Minibinder design against a Pseudomonas YfbU family protein

The target is a YfbU family protein from Pseudomonas.

Target sequence: MEFSKQQKLIITLLTDIHSALGIKNSVDPLLVQRLVNSDRGWALEWAYPGIFESAEETPEHVKFVADVLEMWEYLEEAVEALDENGRARLAQLSPHFGKNVVFQGFDGNNETELMATARILVNDLGRWSRFDGRDFNSHFPSEDGYRRMLEKYGEFEDHSHELSVDEIAEVLNERVHPANR

Starting binder sequence: MTKKEALETADIFLLIIAFAGKGYPTKESFKLVRKIRYKLKTGEITEENFMEIFKESIETLKDIREKQLKQ

This is the structural model for those sequences.
Amino acid sequence: MEFSKQQKLIITLLTDIHSALGIKNSVDPLLVQRLVNSDRGWALEWAYPGIFESAEETPEHVKFVADVLEMWEYLEEAVEALDENGRARLAQLSPHFGKNVVFQGFDGNNETELMATARILVNDLGRWSRFDGRDFNSHFPSEDGYRRMLEKYGEFEDHSHELSVDEIAEVLNERVHPANR
Amino acid sequence: MTKKEALETADIFLLIIAFAGKGYPTKESFKLVRKIRYKLKTGEITEENFMEIFKESIETLKDIREKQLKQ
């Protein structure tokens, strides 16, 4: 959801007045102002469900980042639960990725909107708090690798069933393009 | 400002007012929101009188803060 220049001006004035008045126990007026001025109305709907009577659909890139965060939260937790034998097997099955299963974010140069979306979801909206305090800048293009990982992850998603070490390795290995395997 | 833009802007004003002094919306604040949304949907709010909603929003915030200072 985007806002006109007139909307941005009036909302900035109201939120500035709210801040200057020093009202306690309220919305975060600076958050509201930033999201409006950056044309991220989707994040207002996520922060305050039902704010807009005719809310637009969540943008596809936001759904994608949310799915990436959910997948990586699971992967990190699953690897943390492994014993020494499980970790050794994971490192053997995924030599490039299995030794350090950590969400690295998106490329700050070529994937700036994806990186910004992750920062908003985690830092501003308090979602996927495992990732609090991280940089979210992977310093290399990550979108295509994460989309392949999500596709493989979706093949194994079986409700309350936990992924095996072998299945975790298959998901991690999708980071390498099939043509380069 | 289009009617759609005015409704969206009013939704944000009403959010700010509904949360002010409480940190969450109450049944009373939802009643106010529904009343104003009904007036906007029925075309009772024009571009000319939208600024009156803005002025009322400011006065409401001032009143809330005055009440907080008396606590």
């Amino acid at each position: 959801m985007e806002f006109s220049k007139q909307q941005k001006l009036i909302i900035t004035l109201l939120t500035d007045i709210h801040s200057a008045l020093g009202i306690k126990n309220s919305v975060d007026p600076l958050l509201v102002q930033r999201l409006v001025n950056s044309d991220r109305g989707w994040a207002l709907e996520w922060a305050y469900p039902g704010i807009f009577e005719s809310a637009e659909e969540t943008p596809e890139h936001v759904k994608f980042v949310a799915d990436v965060l959910e997948m990586w939260e699971y992967l990190e937790e699953a690897v943390e639960a492994l014993d020494e034998n499980g970790r050794a097997r994971l490192a053997q099955l995924s030599p490039h990725f299995g030794k350090n299963v950590v969400f690295q974010g998106f490329d700050g140069n070529n994937e700036t909107e994806l990186m910004a979306t992750a920062r908003i979801l985690v830092n501003d909206l308090g979602r996927w708090s495992r990732f609090d305090g991280r940089d979210f800048n992977s310093h290399f293009p990550s979108e295509d690798g994460y989309r392949r990982m999500l596709e493989k992850y979706g093949e194994f998603e079986d409700h309350s069933h936990e992924l095996s070490v072998d299945e975790i390795a298959e998901v991690l290995n999708e980071r390498v393009h099939p043509a380069n395997r | 400002m289009t009617k759609k833009e005015a409704l969206e802007t009013a939704d944000i004003f009403l959010l700010i007012i509904a949360f002010a002094g409480k940190g969450y919306p109450t049944k009373e604040s939802f009643k106010l929101v529904r009343k104003i949304r009904y007036k906007l949907k029925t075309g009772e709010i024009t571009e000319e009188n939208f600024m009156e909603i803005f002025k009322e929003s400011i006065e409401t915030l001032k009143d809330i803060r005055e009440k907080q200072l008396k606590q």

All structures and outcomes here are computed predictions, and no binding has been measured.

The first step swaps Ala10→Leu in the binder's first helix, and the variant is predicted to fall far short of the parent sequence, the best design so far. Ala10 makes no lasting contact with the target, yet with leucine there the binder has no reliable placement. The position may have room only for a small side chain. The swap is dropped.

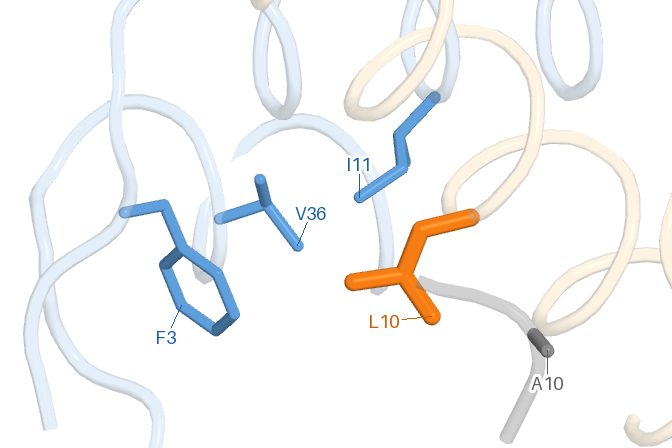
Ala10→Leu overlaid on the parent's pose near target Phe3, Ile11 and Val36, with the old side chain gray, the new one orange and target residues blue. Each close-up shows one of several predicted models, with close polar atoms joined by dashes; a bond that most other predictions lack is treated as absent in the text.

Lys4→Tyr, Phe19→Tyr and Met51→Arg together appear to impair predicted binding severely. Binder Phe19 rests against target Ser26, Val27 and Tyr48, while binder Lys4 and Met51 only graze target Glu56 and Ile10, respectively. The variant cannot be placed with confidence. A hydroxyl or a charge beside nonpolar surface could be costly, but no swap can be singled out, and none is kept.

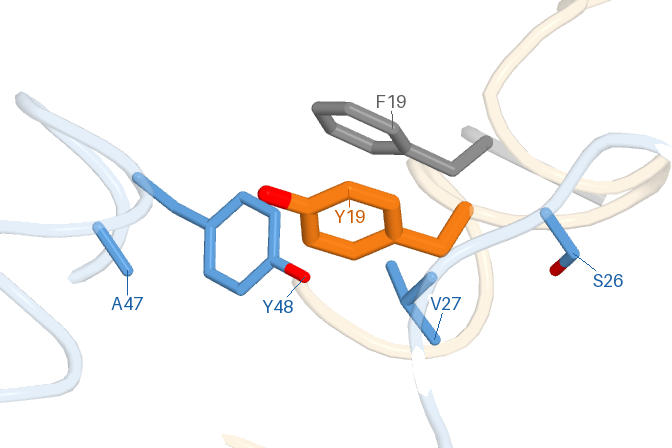
Phe19→Tyr overlaid on the parent's pose, with target Ser26, Val27 and Tyr48.

Met1→Tyr, Ile16→Leu and Lys22→Leu make the binder a much poorer partner in the prediction. In the parent, binder Met1 contacts target Gln6, binder Ile16 sits against target Leu14, and binder Lys22 forms a backbone hydrogen bond with target Asn25. The variant has no dependable pose to show which change matters, and the parent sequence stands.

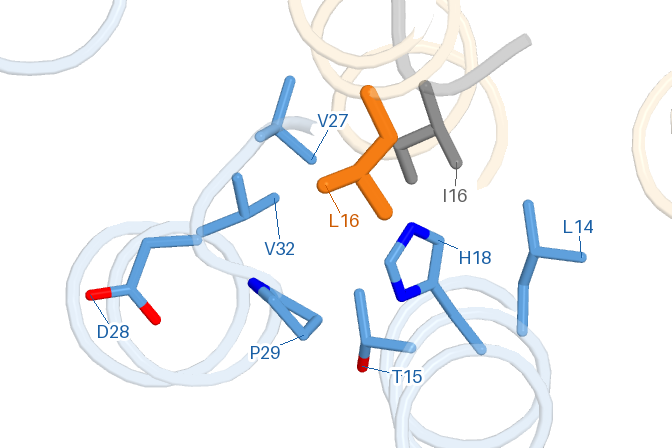
Ile16→Leu overlaid on the parent's pose, with target Leu14, Thr15, His18 and Val27.

For Leu61→Phe and Gln68→Arg, both in the third helix, the computed result is far weaker binding. Binder Leu61 nestles against target Leu14, His18 and Ile23, and binder Gln68 hydrogen-bonds to the backbone of target Lys24. No clear binding mode survives. The ring may fit poorly, or arginine may be repelled by that lysine. Both swaps are discarded.

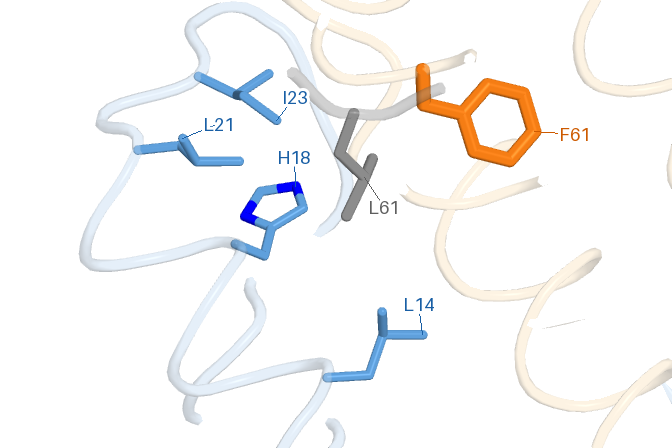
Leu61→Phe overlaid on the parent's pose, with target Leu14, His18 and Ile23.

With Glu8→Gln, Phe19→Met and Tyr38→Lys in place, the binder is predicted to outbind the parent sequence. Binder Gln8 retains the hydrogen bond to target Gln7 and adds contact with target Met1. Binder Met19 still lies against target Val27 and Tyr48, though no longer Ser26, and its flexible, nonpolar side chain may adapt well to that patch. Binder position 38 has no regular target contact before or after. The credit cannot be divided, and all three swaps enter the parent sequence.

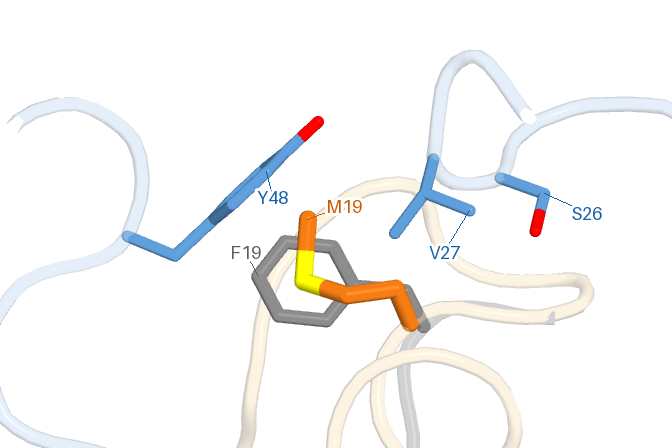
Phe19→Met with target Ser26, Val27 and Tyr48.

Leu15→Trp and Leu61→Val appear to weaken predicted binding sharply. Binder Leu15 fits against target Val27, Tyr48 and Ile51, and the variant's placement becomes uncertain. Tryptophan may overfill that site, while the shorter valine may fail to span target Leu14, His18 and Ile23. Both leucines stay.

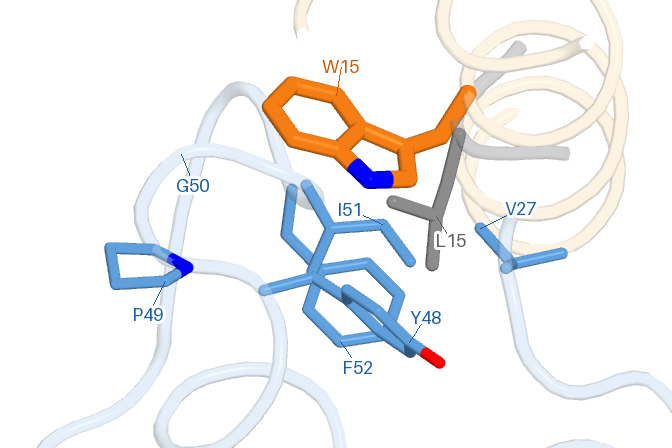
Leu15→Trp with target Val27, Tyr48, Ile51 and Phe52.

Lys62→Ile and Arg65→Lys make the binder engage the target better, according to the model. Binder position 62 touches target Leu21 in both designs, and isoleucine plausibly suits that hydrophobic neighbor better than a charged residue does. Binder Lys65 preserves the hydrogen bonds to the backbone of target Leu21 and Gly22, but gives up arginine's packing against target Gly22 and Ile23. The pair is carried forward, with the share of each unknown.

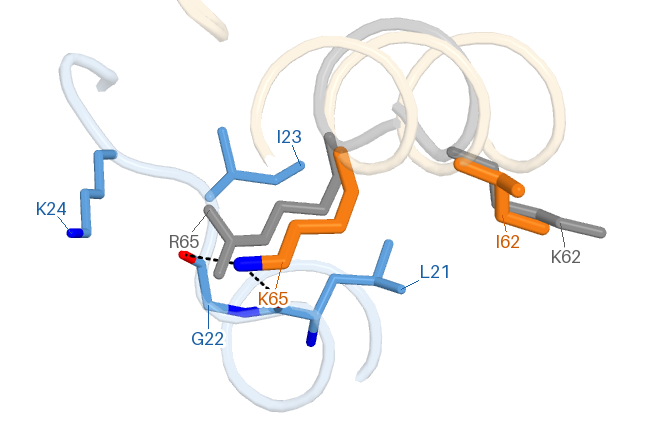
Lys62→Ile and Arg65→Lys with target Leu21, Gly22 and Ile23.

The calculation for Leu61→Met and Ile62→Val gives much weaker binding. Binder Met61 keeps leucine's partners and also reaches target Ile17, but binder Val62 only brushes target Leu21. Elsewhere, binder Lys65 gains contact with target Gly22, while binder Phe13, Lys22 and Phe54 lose their links to target Ile11, Asn25 and Leu13, respectively. Looser hydrophobic packing may outweigh methionine's extra reach. Neither swap is kept.

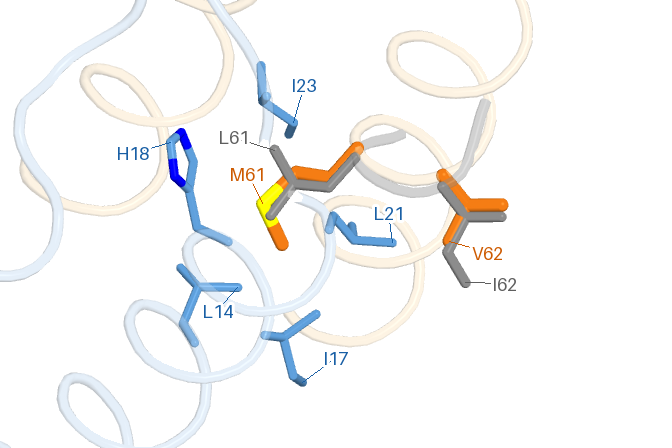
Leu61→Met and Ile62→Val with target Leu14, Ile17, His18, Leu21 and Ile23.

With Leu15→Ser, Phe50→Met and Leu61→Asn, the binder is expected to underperform the parent sequence by a wide margin. Two interface leucines become smaller polar residues, and binder position 50 loses the ring that leans on target Ile10. The model finds no convincing complex, plausibly because too much hydrophobic contact is removed at once. The parent sequence is unchanged.

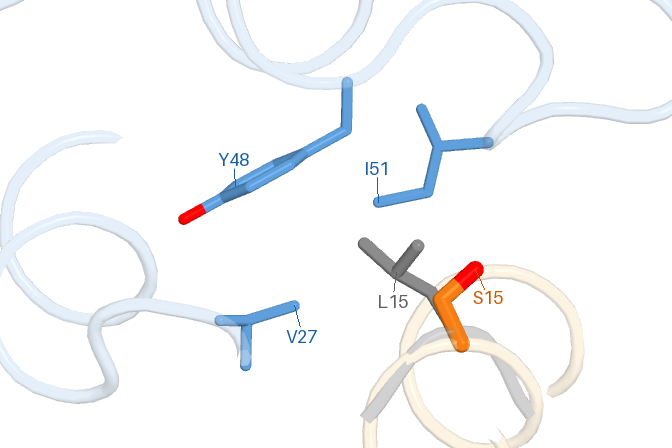
Leu15→Ser with target Val27, Tyr48 and Ile51.

Gln8→Glu, Leu61→Met and Gln68→Tyr appear to reduce predicted binding greatly. Binder Glu8 still bonds to target Gln7 but puts a negative charge near target Glu56, where repulsion is likely. Binder Met61 has the same partners as leucine, and binder Tyr68 loses glutamine's hold on target Lys24. Backbone hydrogen bonds from binder residues 21 to 23 to target Asn25 also vanish, although binder Met19 and Ala20 gain contacts with target Ser26. The whole set is dropped.

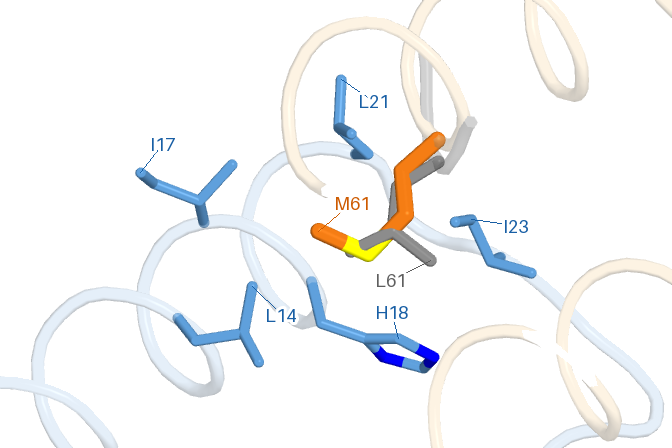
Leu61→Met with target Leu14, His18 and Ile23.

Phe13→Tyr and Arg37→Tyr make the binder's modelled binding far worse, leaving no trustworthy pose. Binder Phe13 lies against target Ile10, Ile11 and Leu14, a nonpolar patch where a hydroxyl may find no partner. Binder Arg37, in the second helix, forms a salt bridge with target Glu53 that tyrosine cannot make. Either could explain the drop, and neither swap is retained.

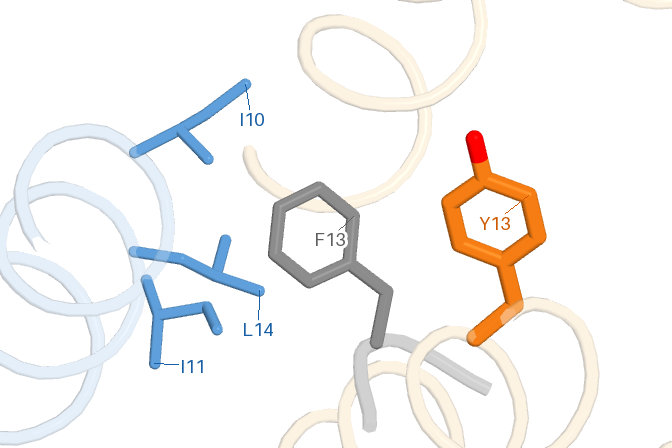
Phe13→Tyr overlaid on the parent's pose, with target Ile10, Ile11 and Leu14.

For Thr9→Met, Asp11→Phe and Lys65→Val, the computed binding is much weaker. In the parent, binder Thr9 hydrogen-bonds to target Gln7, binder Asp11 to the backbone of target Glu53, and binder Lys65 to the backbone of target Leu21 and Gly22. The nonpolar replacements cannot supply such side-chain bonds, which may be why the variant has no settled position. The parent sequence stands.

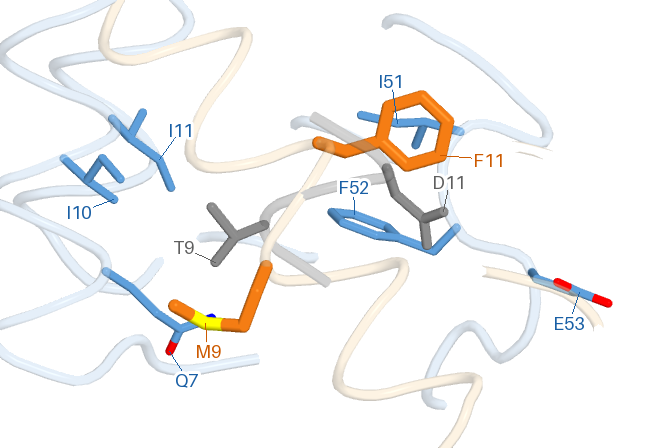
Thr9→Met and Asp11→Phe overlaid on the parent's pose, with target Gln7, Ile11, Phe52 and Glu53.

With Phe13→Tyr and Ile16→Arg in place, the binder is predicted to trail far behind the parent sequence. Binder Ile16 only skims target Leu14, Thr15, His18, Ser26 and Val27, but a long, charged arginine may be hard to house there. Placement is again unreliable. Tyr13 now features in two poor variants, which suggests it is unsuitable without proving it. Both swaps are discarded.

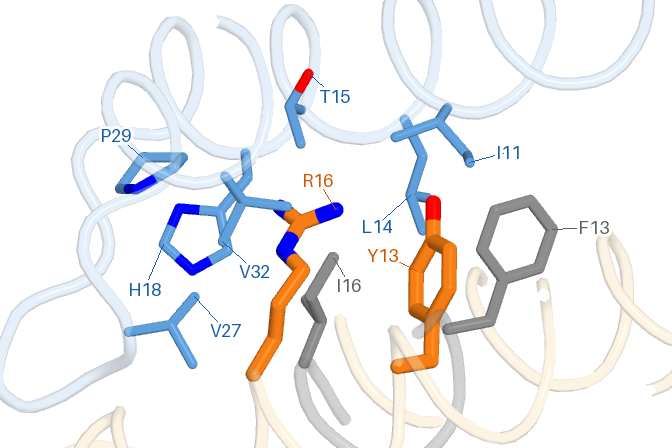
Phe13→Tyr and Ile16→Arg overlaid on the parent's pose, with target Ile11, Leu14, His18 and Val27.

Gly23→Ala, at the end of the first helix, appears to improve predicted binding. Binder Ala23 presses against target Asn25, replacing the backbone hydrogen bonds that binder residues 21 to 23 made with it. Binder Asp11 gains packing with target Glu53 and a hydrogen bond to the backbone of target Ser54, and binder Leu15 reaches target Leu44, while binder Lys4 loses a salt bridge with target Glu56. Alanine favors helices more than glycine does, so it may steady this end and seat the helix better. The swap joins the parent sequence.

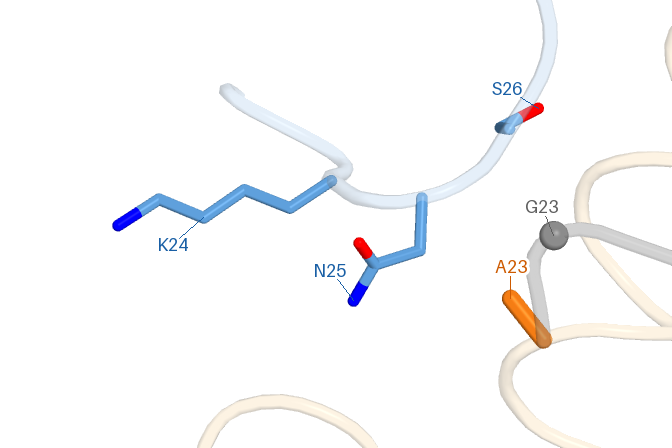
Gly23→Ala with target Lys24, Asn25 and Ser26.

Glu5→Lys, Arg37→Tyr and Ile64→Leu make the binder attach much less well in the prediction. Binder Glu5 contacts target Gln7, binder Ile64 touches target Ile23, and binder Arg37 bonds to target Glu53 and the backbone of target Ile51. The variant yields no credible pose. Losing the salt bridge is again a possible cause, though never tested alone, and the swaps are dropped.

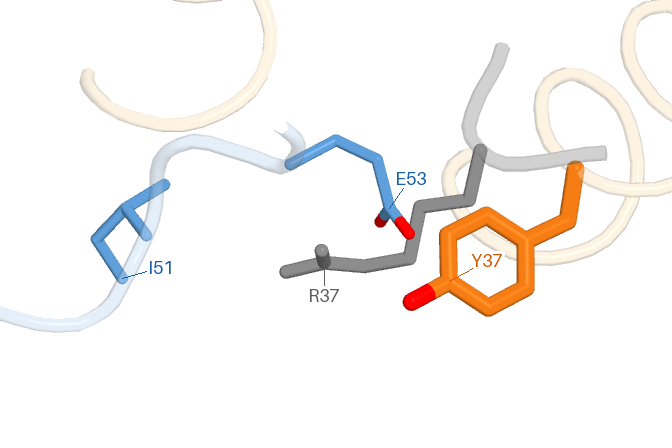
Arg37→Tyr overlaid on the parent's pose, with target Ile51 and Glu53.

The best design overall carries Glu8→Gln, Phe19→Met, Gly23→Ala, Tyr38→Lys, Lys62→Ile and Arg65→Lys. It is predicted to bind far better than the starting binder, with a confidently modelled interface.

Final binder sequence: MTKKEALQTADIFLLIIAMAGKAYPTKESFKLVRKIRKKLKTGEITEENFMEIFKESIETLIDIKEKQLKQ

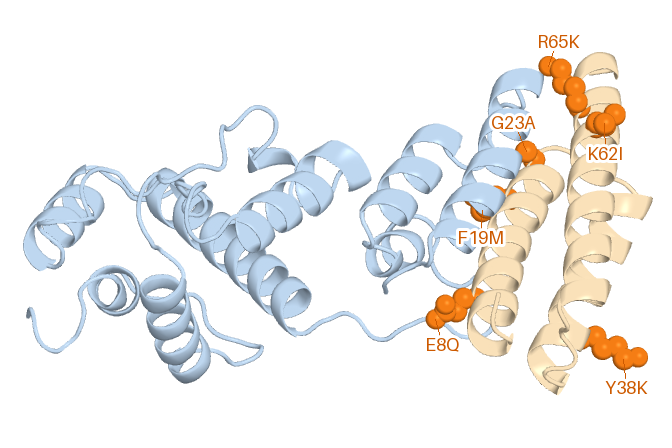
The final complex, with the target pale blue, the binder pale orange and side chains that differ from the start as orange spheres.

The predictions favor a close-fitting hydrophobic face on the binder's first and third helices. Binder Ile12, Leu15 and Met19 cover the region around target Val27, Leu44, Tyr48, Ile51 and Phe52. Binder Phe13, Ile16, Phe50, Phe54, Ile58, Leu61 and Ile62 follow the target helix from Ile10 to Leu21. Alanine is preferred to leucine at binder position 10 and to glycine at 23, the only preferences isolated by single swaps.

Around this face, the favored designs keep polar side chains: binder Gln8 and Thr9 for target Gln7, positive Arg37 on the binder for target Glu53, and binder Asp11, Lys65 and Gln68 for exposed target backbone. The predictions argue against stripping those polar groups, adding hydroxyls or charges to the hydrophobic face, or placing a negative charge near target Glu56. They also discourage replacing binder Leu15 or Leu61, since every variant doing so fares much worse, though always alongside other swaps.